Mutating a nanobody against Spirosoma ParE

The target was the plasmid stabilization system protein ParE from Spirosoma, possibly a single domain of it.

Target sequence: MDYTIAWSDEAKENYRLIALYLLDAFGFSVADKFTDTINSKLRILETMPFIGRRLDNLTAVRKLPLQPYNIIYYAVIERQVIVLNILDSRKIVVS

Starting nanobody: QVQLQESGGGLVQAGGSLRLSCAASGTTIKYNDAGWYRQAPGKEREFVATIEGDGTLNYADSVKGRFTISRDNAKNTVYLQMNSLKPEDTAVYYCAVEDPSYDSGSDDNFYWGQGTQVTVSS

Co-folded model of the target and the binder:
């Protein structure tokens, strides 16, 4: 059985905010491609949950790039991949 | 240049055993995540077993108790001991080793081998 994807409330909110920003600034095609890219990455995690690199300071947390500037932060707990956040890599991250 | 060379695959009867080897050159496996993955015809590639840089082991439920991942840092080699093989284990098996120079801007954080065929007959 594959892993299941779960989302934190913060990740859902940030995903929505990024998608809305892209739609407003660059139009539907750009926002739609962002959504497709996320879904593609999450499908990979359903069968290969350990492919993301662990954070040096938070080793329970893994990251997976979401080009061009975003990063998916997630944890693997039991049979779930929990999307913890989606953040712009150009911003200061925790620590 | 980084190269991963898998070996040890082949044809085996159900209930048999195989040992896969993945010899790395051009990179080191010490302190880096490594693992075995497999892809059966018509299916997505899936993880089989991983050994993390700190020694943490993870196994797919379908192989727990039958497969063992290990590494030999002196030989720069990752192993997969496969016991009690089933026809459902038939796949191309791939070795993957973490790219130590990987940064957050890259889509590919692993080097991959070319694969070795494992075929388990009834």
């Amino acid at each position: 059985m594959d892993y299941t994807i779960a989302w934190s409330d913060e990740a859902k909110e940030n995903y929505r905010l990024i998608a809305l920003y892209l739609l407003d600034a660059f139009g539907f095609s750009v926002a739609d491609k962002f959504t497709d890219t996320i879904n593609s990455k999450l499908r990979i995690l359903e069968t290969m949950p350990f492919i993301g690199r662990r954070l040096d300071n938070l080793t329970a947390v893994r990251k997976l790039p979401l080009q061009p500037y975003n990063i998916i932060y997630y944890a693997v707990i039991e049979r779930q991949v929990i999307v913890l956040n989606i953040l712009d890599s150009r911003k200061i991250v925790v620590s | 240049q980084v190269q991963l060379q898998e070996s040890g695959g082949g044809l085996v009867q159900a209930g048999g055993s195989l040992r896969l080897s993945c010899a790395a050159s051009g990179t080191t496996i010490k302190y880096n995540d490594a693992g075995w993955y497999r892809q059966a015809p018509g299916k997505e590639r899936e993880f089989v077993a991983t050994i993390e840089g700190d020694g943490t082991l993870n196994y797919a439920d379908s192989v727990k108790g039958r497969f063992t991942i290990s590494r030999d840092n002196a030989k720069n080699t990752v192993y997969l001991q496969m016991n009690s093989l089933k026809p459902e284990d038939t796949a191309v098996y791939y070795c993957a080793v973490e790219d130590p120079s990987y940064d957050s801007g890259s889509d590919d954080n692993f080097y991959w081998g070319q694969g070795t065929q494992v075929t388990v007959s009834s």

Every structure and every effect on binding described here was predicted by computation, not measured.

1. The first round tried G105H in CDR3, where the binder's Gly105 made a backbone hydrogen bond to target Gln67. The variant ranked about level with the starting design, which stayed the running best. His105 only grazed Gln67, so the added ring apparently found little to do in this version of the loop.

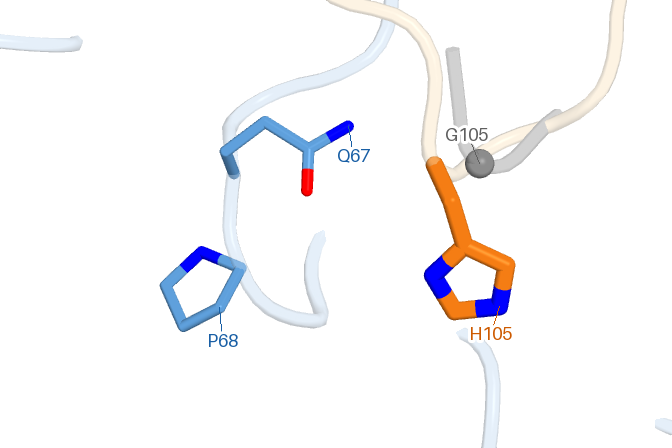
G105H beside target Gln67 and Pro68, with the old side chain in gray, the new one in orange and target residues in blue. In every panel, a dashed line is a polar contact in that particular model; the description keeps to bonds found in a majority of the models.

2. N58Y/S106D changed CDR2's Asn58, which rested against target Phe50, and CDR3's Ser106, which lightly brushed target Pro65 and Gln67. Predicted binding was far weaker. The nanobody could not be placed on the target with confidence, so there were no contacts to show whether the bulkier tyrosine, the new negative charge or both were responsible.

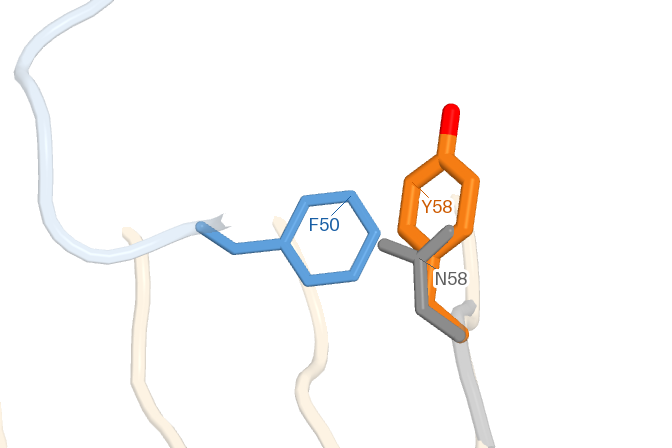
N58Y near target Phe50, with the variant overlaid on the earlier design's pose.

3. Y102F removed the hydroxyl from Tyr102, a CDR3 residue lying against target Arg53 and Pro65. The prediction was essentially unchanged, and the mutation was not kept. Phe102 retained both neighbors and also reached target Lys63, which suggested that the ring did the packing and the hydroxyl was dispensable.

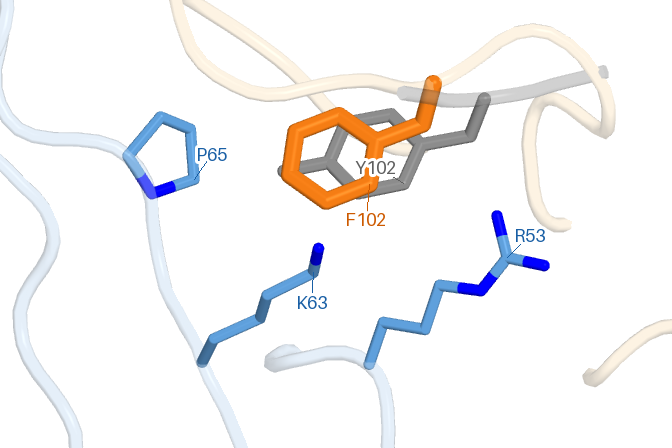
Y102F with target Arg53, Lys63 and Pro65.

4. F110N put a small polar amide in place of CDR3's Phe110, which packed against target Ile51. This variant came out behind the running best in the prediction. No reliable pose emerged. Giving up a hydrophobic contact was a plausible cost, at least with the rest of CDR3 as it then stood.

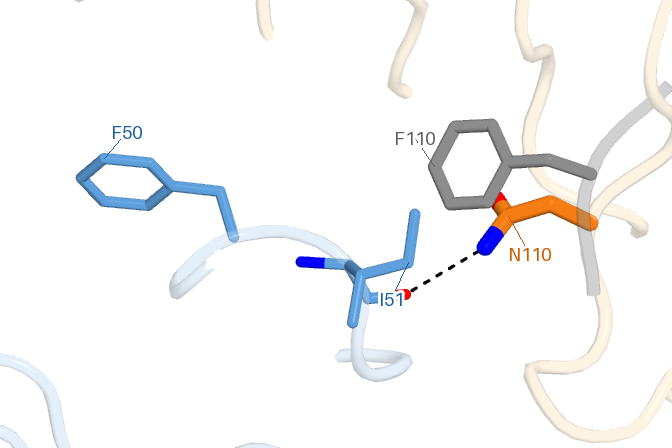
F110N beside target Phe50 and Ile51.

5. G53I/P100Q/S104V altered binder residues with little direct part in the interface. Gly53 in CDR2 and Ser104 in CDR3 had no consistent target contact, while Pro100 in CDR3 just reached target Arg53. The variant ranked far lower, and its position on the target was uncertain. Glycine and proline both strongly influence backbone shape, so the loops may have been disturbed, though no single mutation could be blamed.

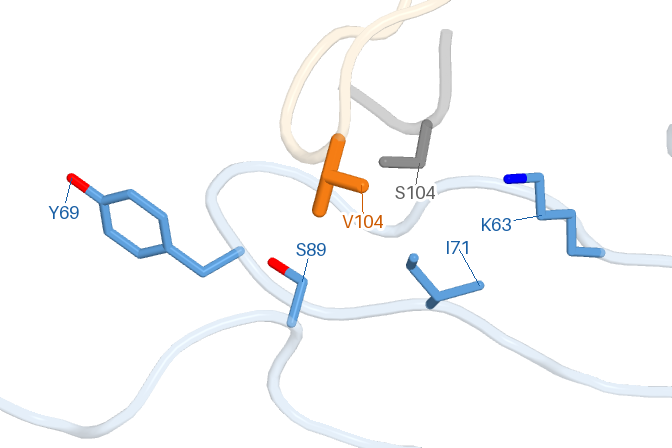
S104V among target Lys63, Tyr69, Ile71 and Ser89.

6. Next came E52D/E98I/S106D. The binder's Glu52 in CDR2 formed salt bridges with target Arg54 and Arg62, its Glu98 in CDR3 paired with target Arg53, and its Ser106 skimmed target Pro65 and Gln67. The combination fell far behind in the prediction and gave no dependable pose. Shortening one acid and removing another could have undone the pairing with the arginines, although S106D may also have contributed.

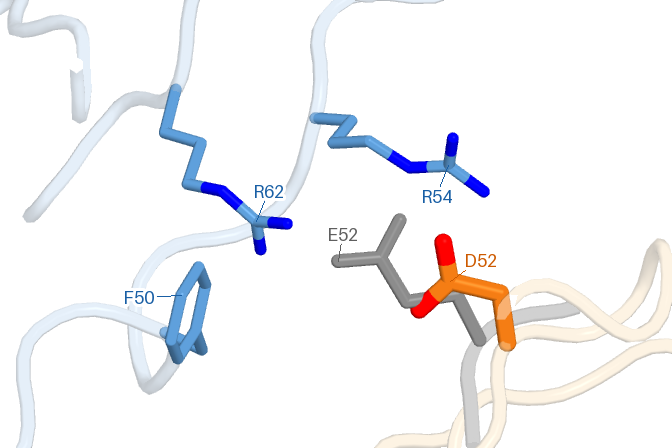
E52D with target Phe50, Arg54 and Arg62, the variant superimposed on the earlier design's pose.

7. Y102F/S104T changed CDR3 at Tyr102, which lay against target Arg53 and Pro65, and at Ser104, which had no steady partner. Predicted binding was far stronger, and this became the running best. Phe102 now packed against target Lys63, Leu64, Pro65 and Ile71. Thr104 hydrogen-bonded to the backbone of target Pro68 and nestled against Tyr69 and Ile71. The binder's Pro100 gained a backbone hydrogen bond to target Arg53, and the backbone bond to target Gln67 passed from Gly105 to Ser106. Since Y102F alone had been neutral, the gain probably came from S104T or from the pair together. Threonine keeps serine's hydroxyl and adds a methyl group, which suits a site offering both a backbone partner and nonpolar surface.

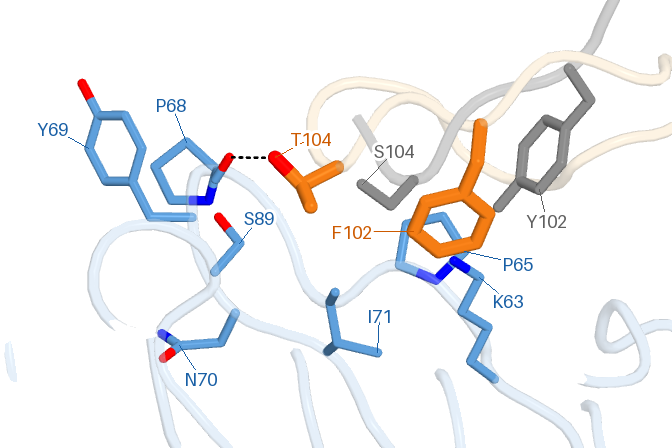
Y102F/S104T with target Lys63, Pro65, Pro68, Tyr69, Asn70, Ile71 and Ser89.

8. On that new background, D103N/D107N turned two CDR3 acids into amides. Asp103 had only slight contact with target Pro65, whereas Asp107 made a backbone hydrogen bond to target Lys41 and a hydrogen bond to target Gln67. The variant ranked far below the running best and could not be confidently positioned. Asparagine is about the size of aspartate, so lost negative charge near a basic surface, or altered hydrogen bonding, seemed likelier than crowding.

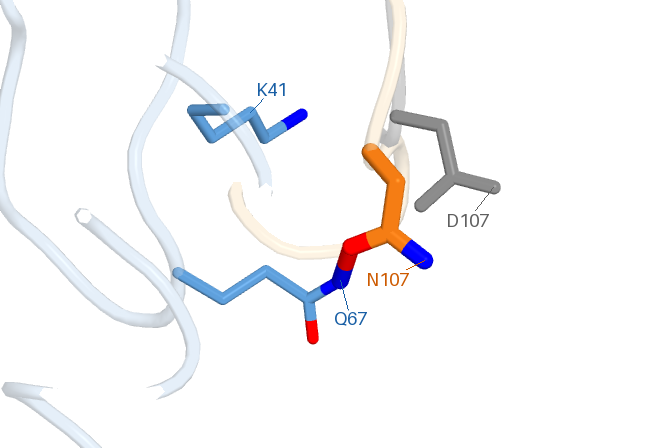
D107N near target Lys41 and Gln67.

9. F110N was tried again, now with Y102F/S104T present and the binder's Phe110 still resting on target Ile51. It came out ahead in the prediction and was carried forward. Asn110 hydrogen-bonded to the backbone of Ile51, and the binder's Asp108 picked up packing against the same residue. The mutation had ranked lower in round 4, so its value depended on context. Perhaps the resettled CDR3 now held the amide where it could reach the target backbone.

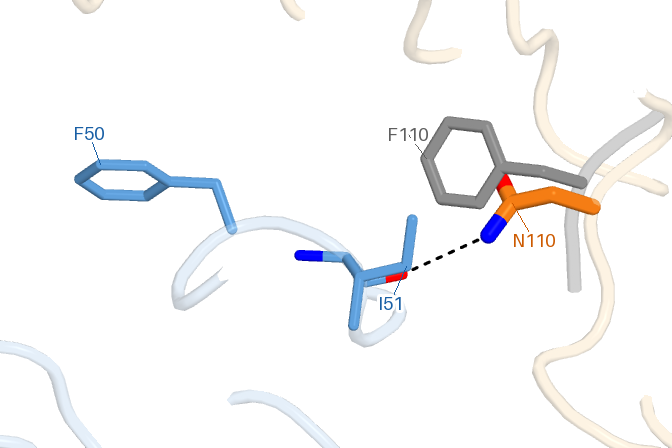
F110N with target Phe50 and Ile51.

10. S106D was tested alone, at a CDR3 serine that now made a backbone hydrogen bond to target Gln67. Predicted binding became far weaker. Asp106 kept that bond, so the contacts did not explain the drop. One possibility was that another carboxylate was poorly tolerated in a binder loop already holding Asp103, Asp107 and Asp108.

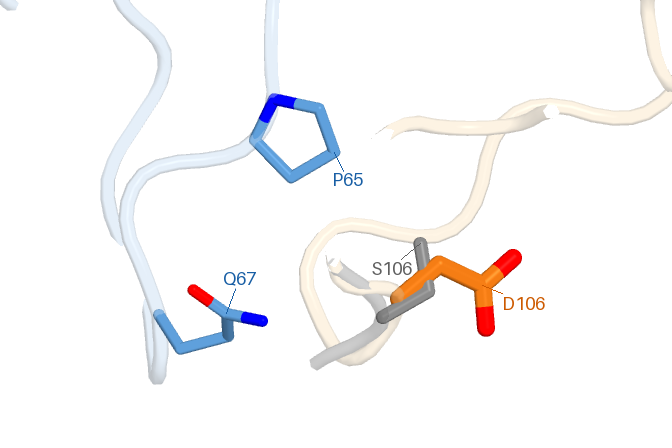
S106D beside target Pro65 and Gln67.

11. D54W replaced the binder's Asp54 in CDR2, a salt-bridge partner of target Arg54. The result ranked far lower, with no trustworthy pose. Tryptophan can stack on arginine in principle, but here it probably could not make up for the lost charge pair or was too large for the space.

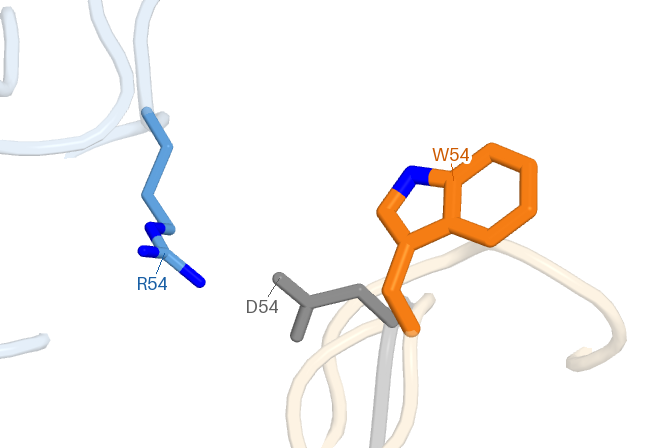
D54W near target Arg54, with the variant placed on the earlier design's pose.

12. T50Y/P100Y/S106L enlarged three binder residues. Thr50 in CDR2 grazed target Phe50, while Pro100 and Ser106 in CDR3 made backbone hydrogen bonds to target Arg53 and Gln67, respectively. The prediction put this variant far behind and left its placement unresolved. Backbone bonds depend on a close, well-aligned approach, which any of the larger side chains might have prevented.

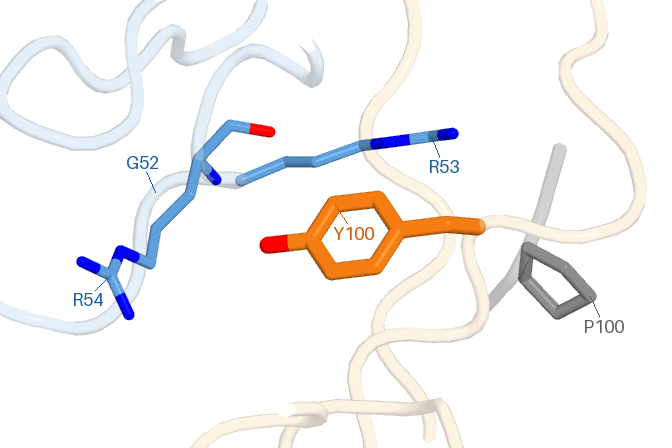
P100Y with target Gly52, Arg53 and Arg54, the variant overlaid on the earlier design's pose.

13. Y31N/D54E/G105H made a mutation in each CDR. The binder's Tyr31 had no steady contact, its Asp54 paired with target Arg54, and its Gly105 brushed target Gln67 and Pro68. The variant ranked higher and became the running best. Asn31 still lacked a regular partner, Glu54 kept the salt bridge, and His105 packed against target Pro68 and Tyr69. The binder's Asp33 also gained a salt bridge to target Arg54. Histidine, neutral in round 1, may have found a useful surface after the other CDR3 changes, and glutamate offered the same charge with more reach. However, none of the three was tested alone on this background.

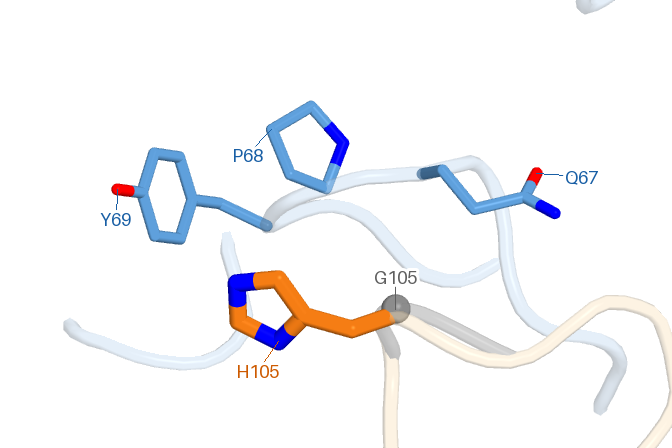
G105H with target Gln67, Pro68 and Tyr69.

14. N58H/F102P/T104Y followed. The binder's Asn58 lay on target Phe50, and its Phe102 on target Arg53, Lys63, Leu64, Pro65 and Ile71. Its Thr104 bonded to the backbone of target Pro68 and packed against Tyr69 and Ile71. Predicted binding was weaker. His58 stayed on Phe50, but Pro102 kept only a glancing contact with Arg53. Tyr104 hydrogen-bonded to Lys63 and packed against it and Ile71. Farther along CDR3, His105 lost its packing and Ser106 its bond to target Gln67. The tyrosine's contacts apparently did not compensate for the missing ring at 102 and the loosened loop.

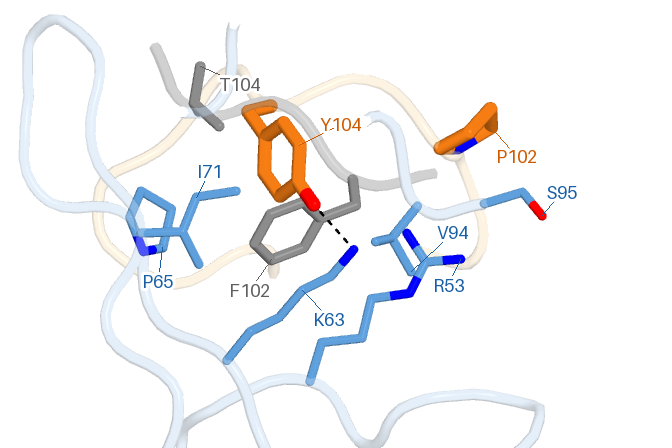
F102P/T104Y with target Arg53, Lys63, Pro65, Ile71, Val94 and Ser95, the old binder superimposed on the new pose.

15. D33P/E98D/D99E involved three binder acids. Asp33 in CDR1 formed salt bridges with target Arg54 and Arg62, while in CDR3 Glu98 paired with target Arg53 and Asp99 hardly touched it. The variant came out far behind in the prediction, without a reliable pose. Proline removed a charge and could have distorted CDR1, and exchanging the lengths of the CDR3 acids may have misplaced their carboxylates.

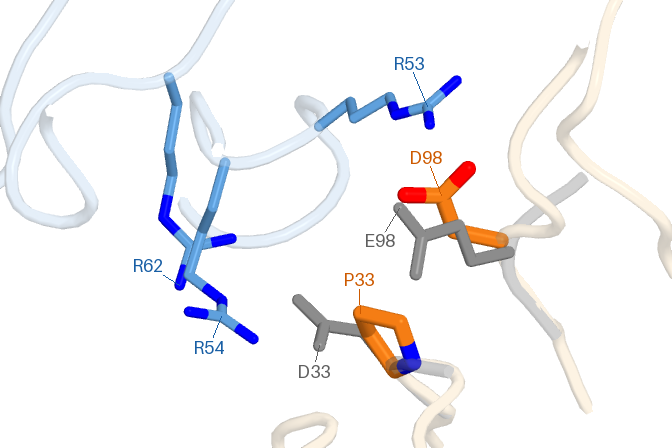
D33P/E98D with target Arg53, Arg54 and Arg62, the variant laid over the earlier design's pose.

16. E98A trimmed away the CDR3 carboxylate that paired with target Arg53. The design ranked lower. Ala98 scarcely reached Arg53, and other salt bridges went too: the binder's Asp33 lost target Arg54 and Arg62, and its Glu54 lost target Arg54. Glu98 therefore seemed to help align the neighboring loops with the whole arginine cluster.

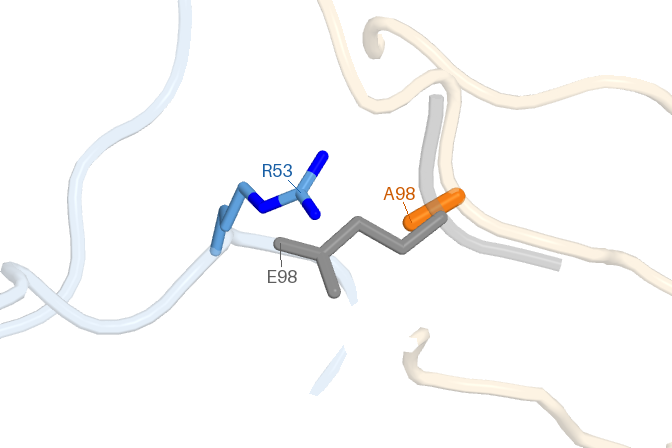
E98A beside target Arg53.

17. E52Y/D99N/D108S removed three negative charges from the binder. Glu52 packed against target Arg54 and formed salt bridges with it and Arg62. Asp99 had marginal contact with target Arg53, as did Asp108 with target Ile51, Leu64 and Pro65. Predicted binding was far weaker, and no pose could be assigned with confidence. Losing the Glu52 salt bridges was a natural suspect, but its effect could not be separated from the others.

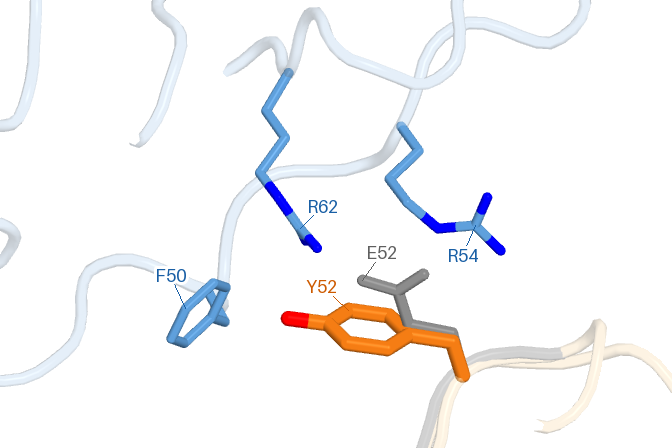
E52Y with target Phe50, Arg54 and Arg62, the variant set onto the earlier design's pose.

18. G53R/P100I replaced CDR2's Gly53, which grazed target Arg54, and CDR3's Pro100, which made a backbone hydrogen bond to target Arg53. The pair ranked far lower and left the binding arrangement uncertain. The new arginine may have been repelled by the target's own. Altered loop shape was another candidate, and would also fit rounds 5 and 12.

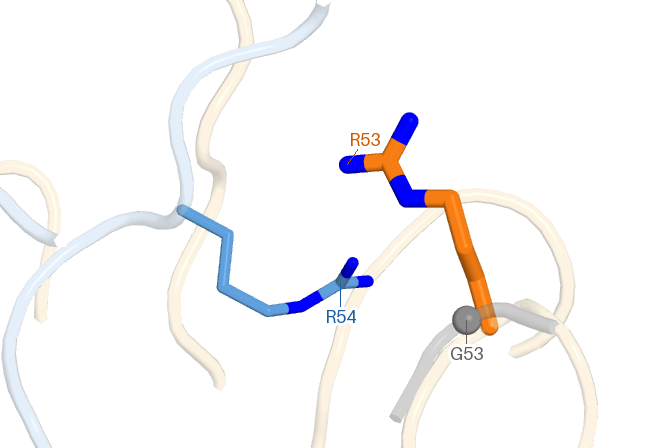
G53R near target Arg54, with the variant overlaid on the earlier design's pose.

19. D33S took the charge off CDR1's Asp33, which paired with target Arg54 and Arg62. Predicted binding stayed about the same, and the running best was retained. Ser33 made no steady target contact. Those salt bridges thus looked dispensable, perhaps because the binder's Glu52 and Glu54 already served the same arginines.

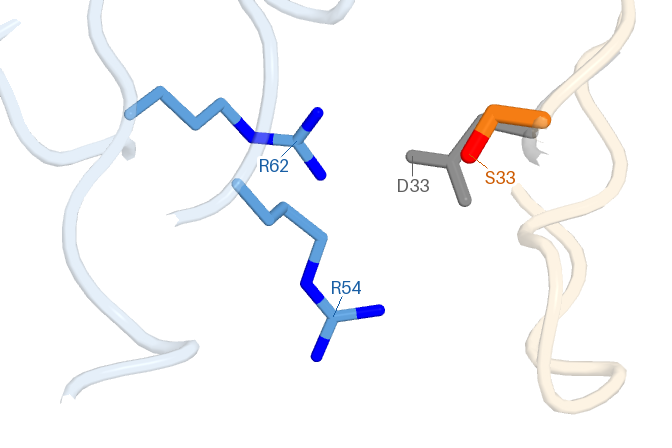
D33S with target Arg54 and Arg62.

The best design overall came from round 13 and carried Y31N/D54E/Y102F/S104T/G105H/F110N. It ranked far higher than the starting nanobody, and its interface was predicted with confidence.

Final nanobody: QVQLQESGGGLVQAGGSLRLSCAASGTTIKNNDAGWYRQAPGKEREFVATIEGEGTLNYADSVKGRFTISRDNAKNTVYLQMNSLKPEDTAVYYCAVEDPSFDTHSDDNNYWGQGTQVTVSS

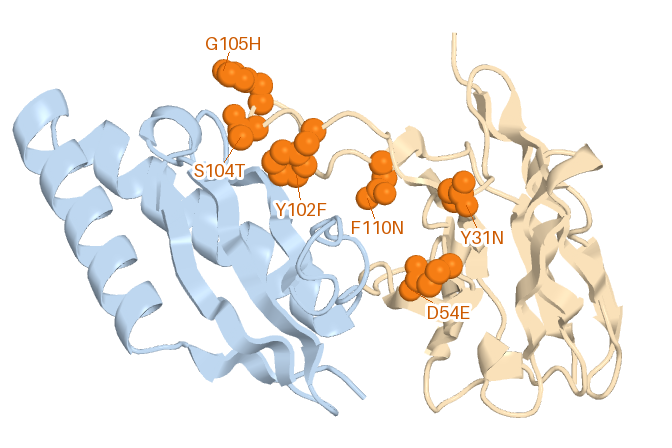
The whole final complex, with the target in pale blue, the binder in pale orange and the side chains that differ from the start as orange spheres.

Against this target, the predictions favored acidic side chains facing its Arg53, Arg54 and Arg62, supplied by the binder's Glu52, Glu98 and an aspartate or glutamate at 54. Single mutations supported the need for acids at 54 and 98, whereas Asp33 could become serine at little cost.

On the target's stretch from Lys63 to Ile71, they favored a CDR3 with an aromatic ring at 102 and threonine at 104. With that pair in place, histidine at 105 fitted against target Pro68 and Tyr69, and asparagine was preferred to phenylalanine at 110, next to the backbone of target Ile51. The binder's Pro100, Ser106 and Asp107 added hydrogen bonds. Its framework residues Tyr37, Arg45 and Phe47, along with CDR2's Asn58, covered the target from Thr47 to Ile51, and framework Asp61 paired with target Arg79, though the framework was never varied.

The predictions disfavored aspartate at binder position 106, tryptophan at 54 and alanine at 98. They also went against combinations that stripped several acids or replaced the binder's Gly53 or Pro100. What they favored was a binder that kept its negative charge aimed at the arginines and gained packing through modest changes in CDR3.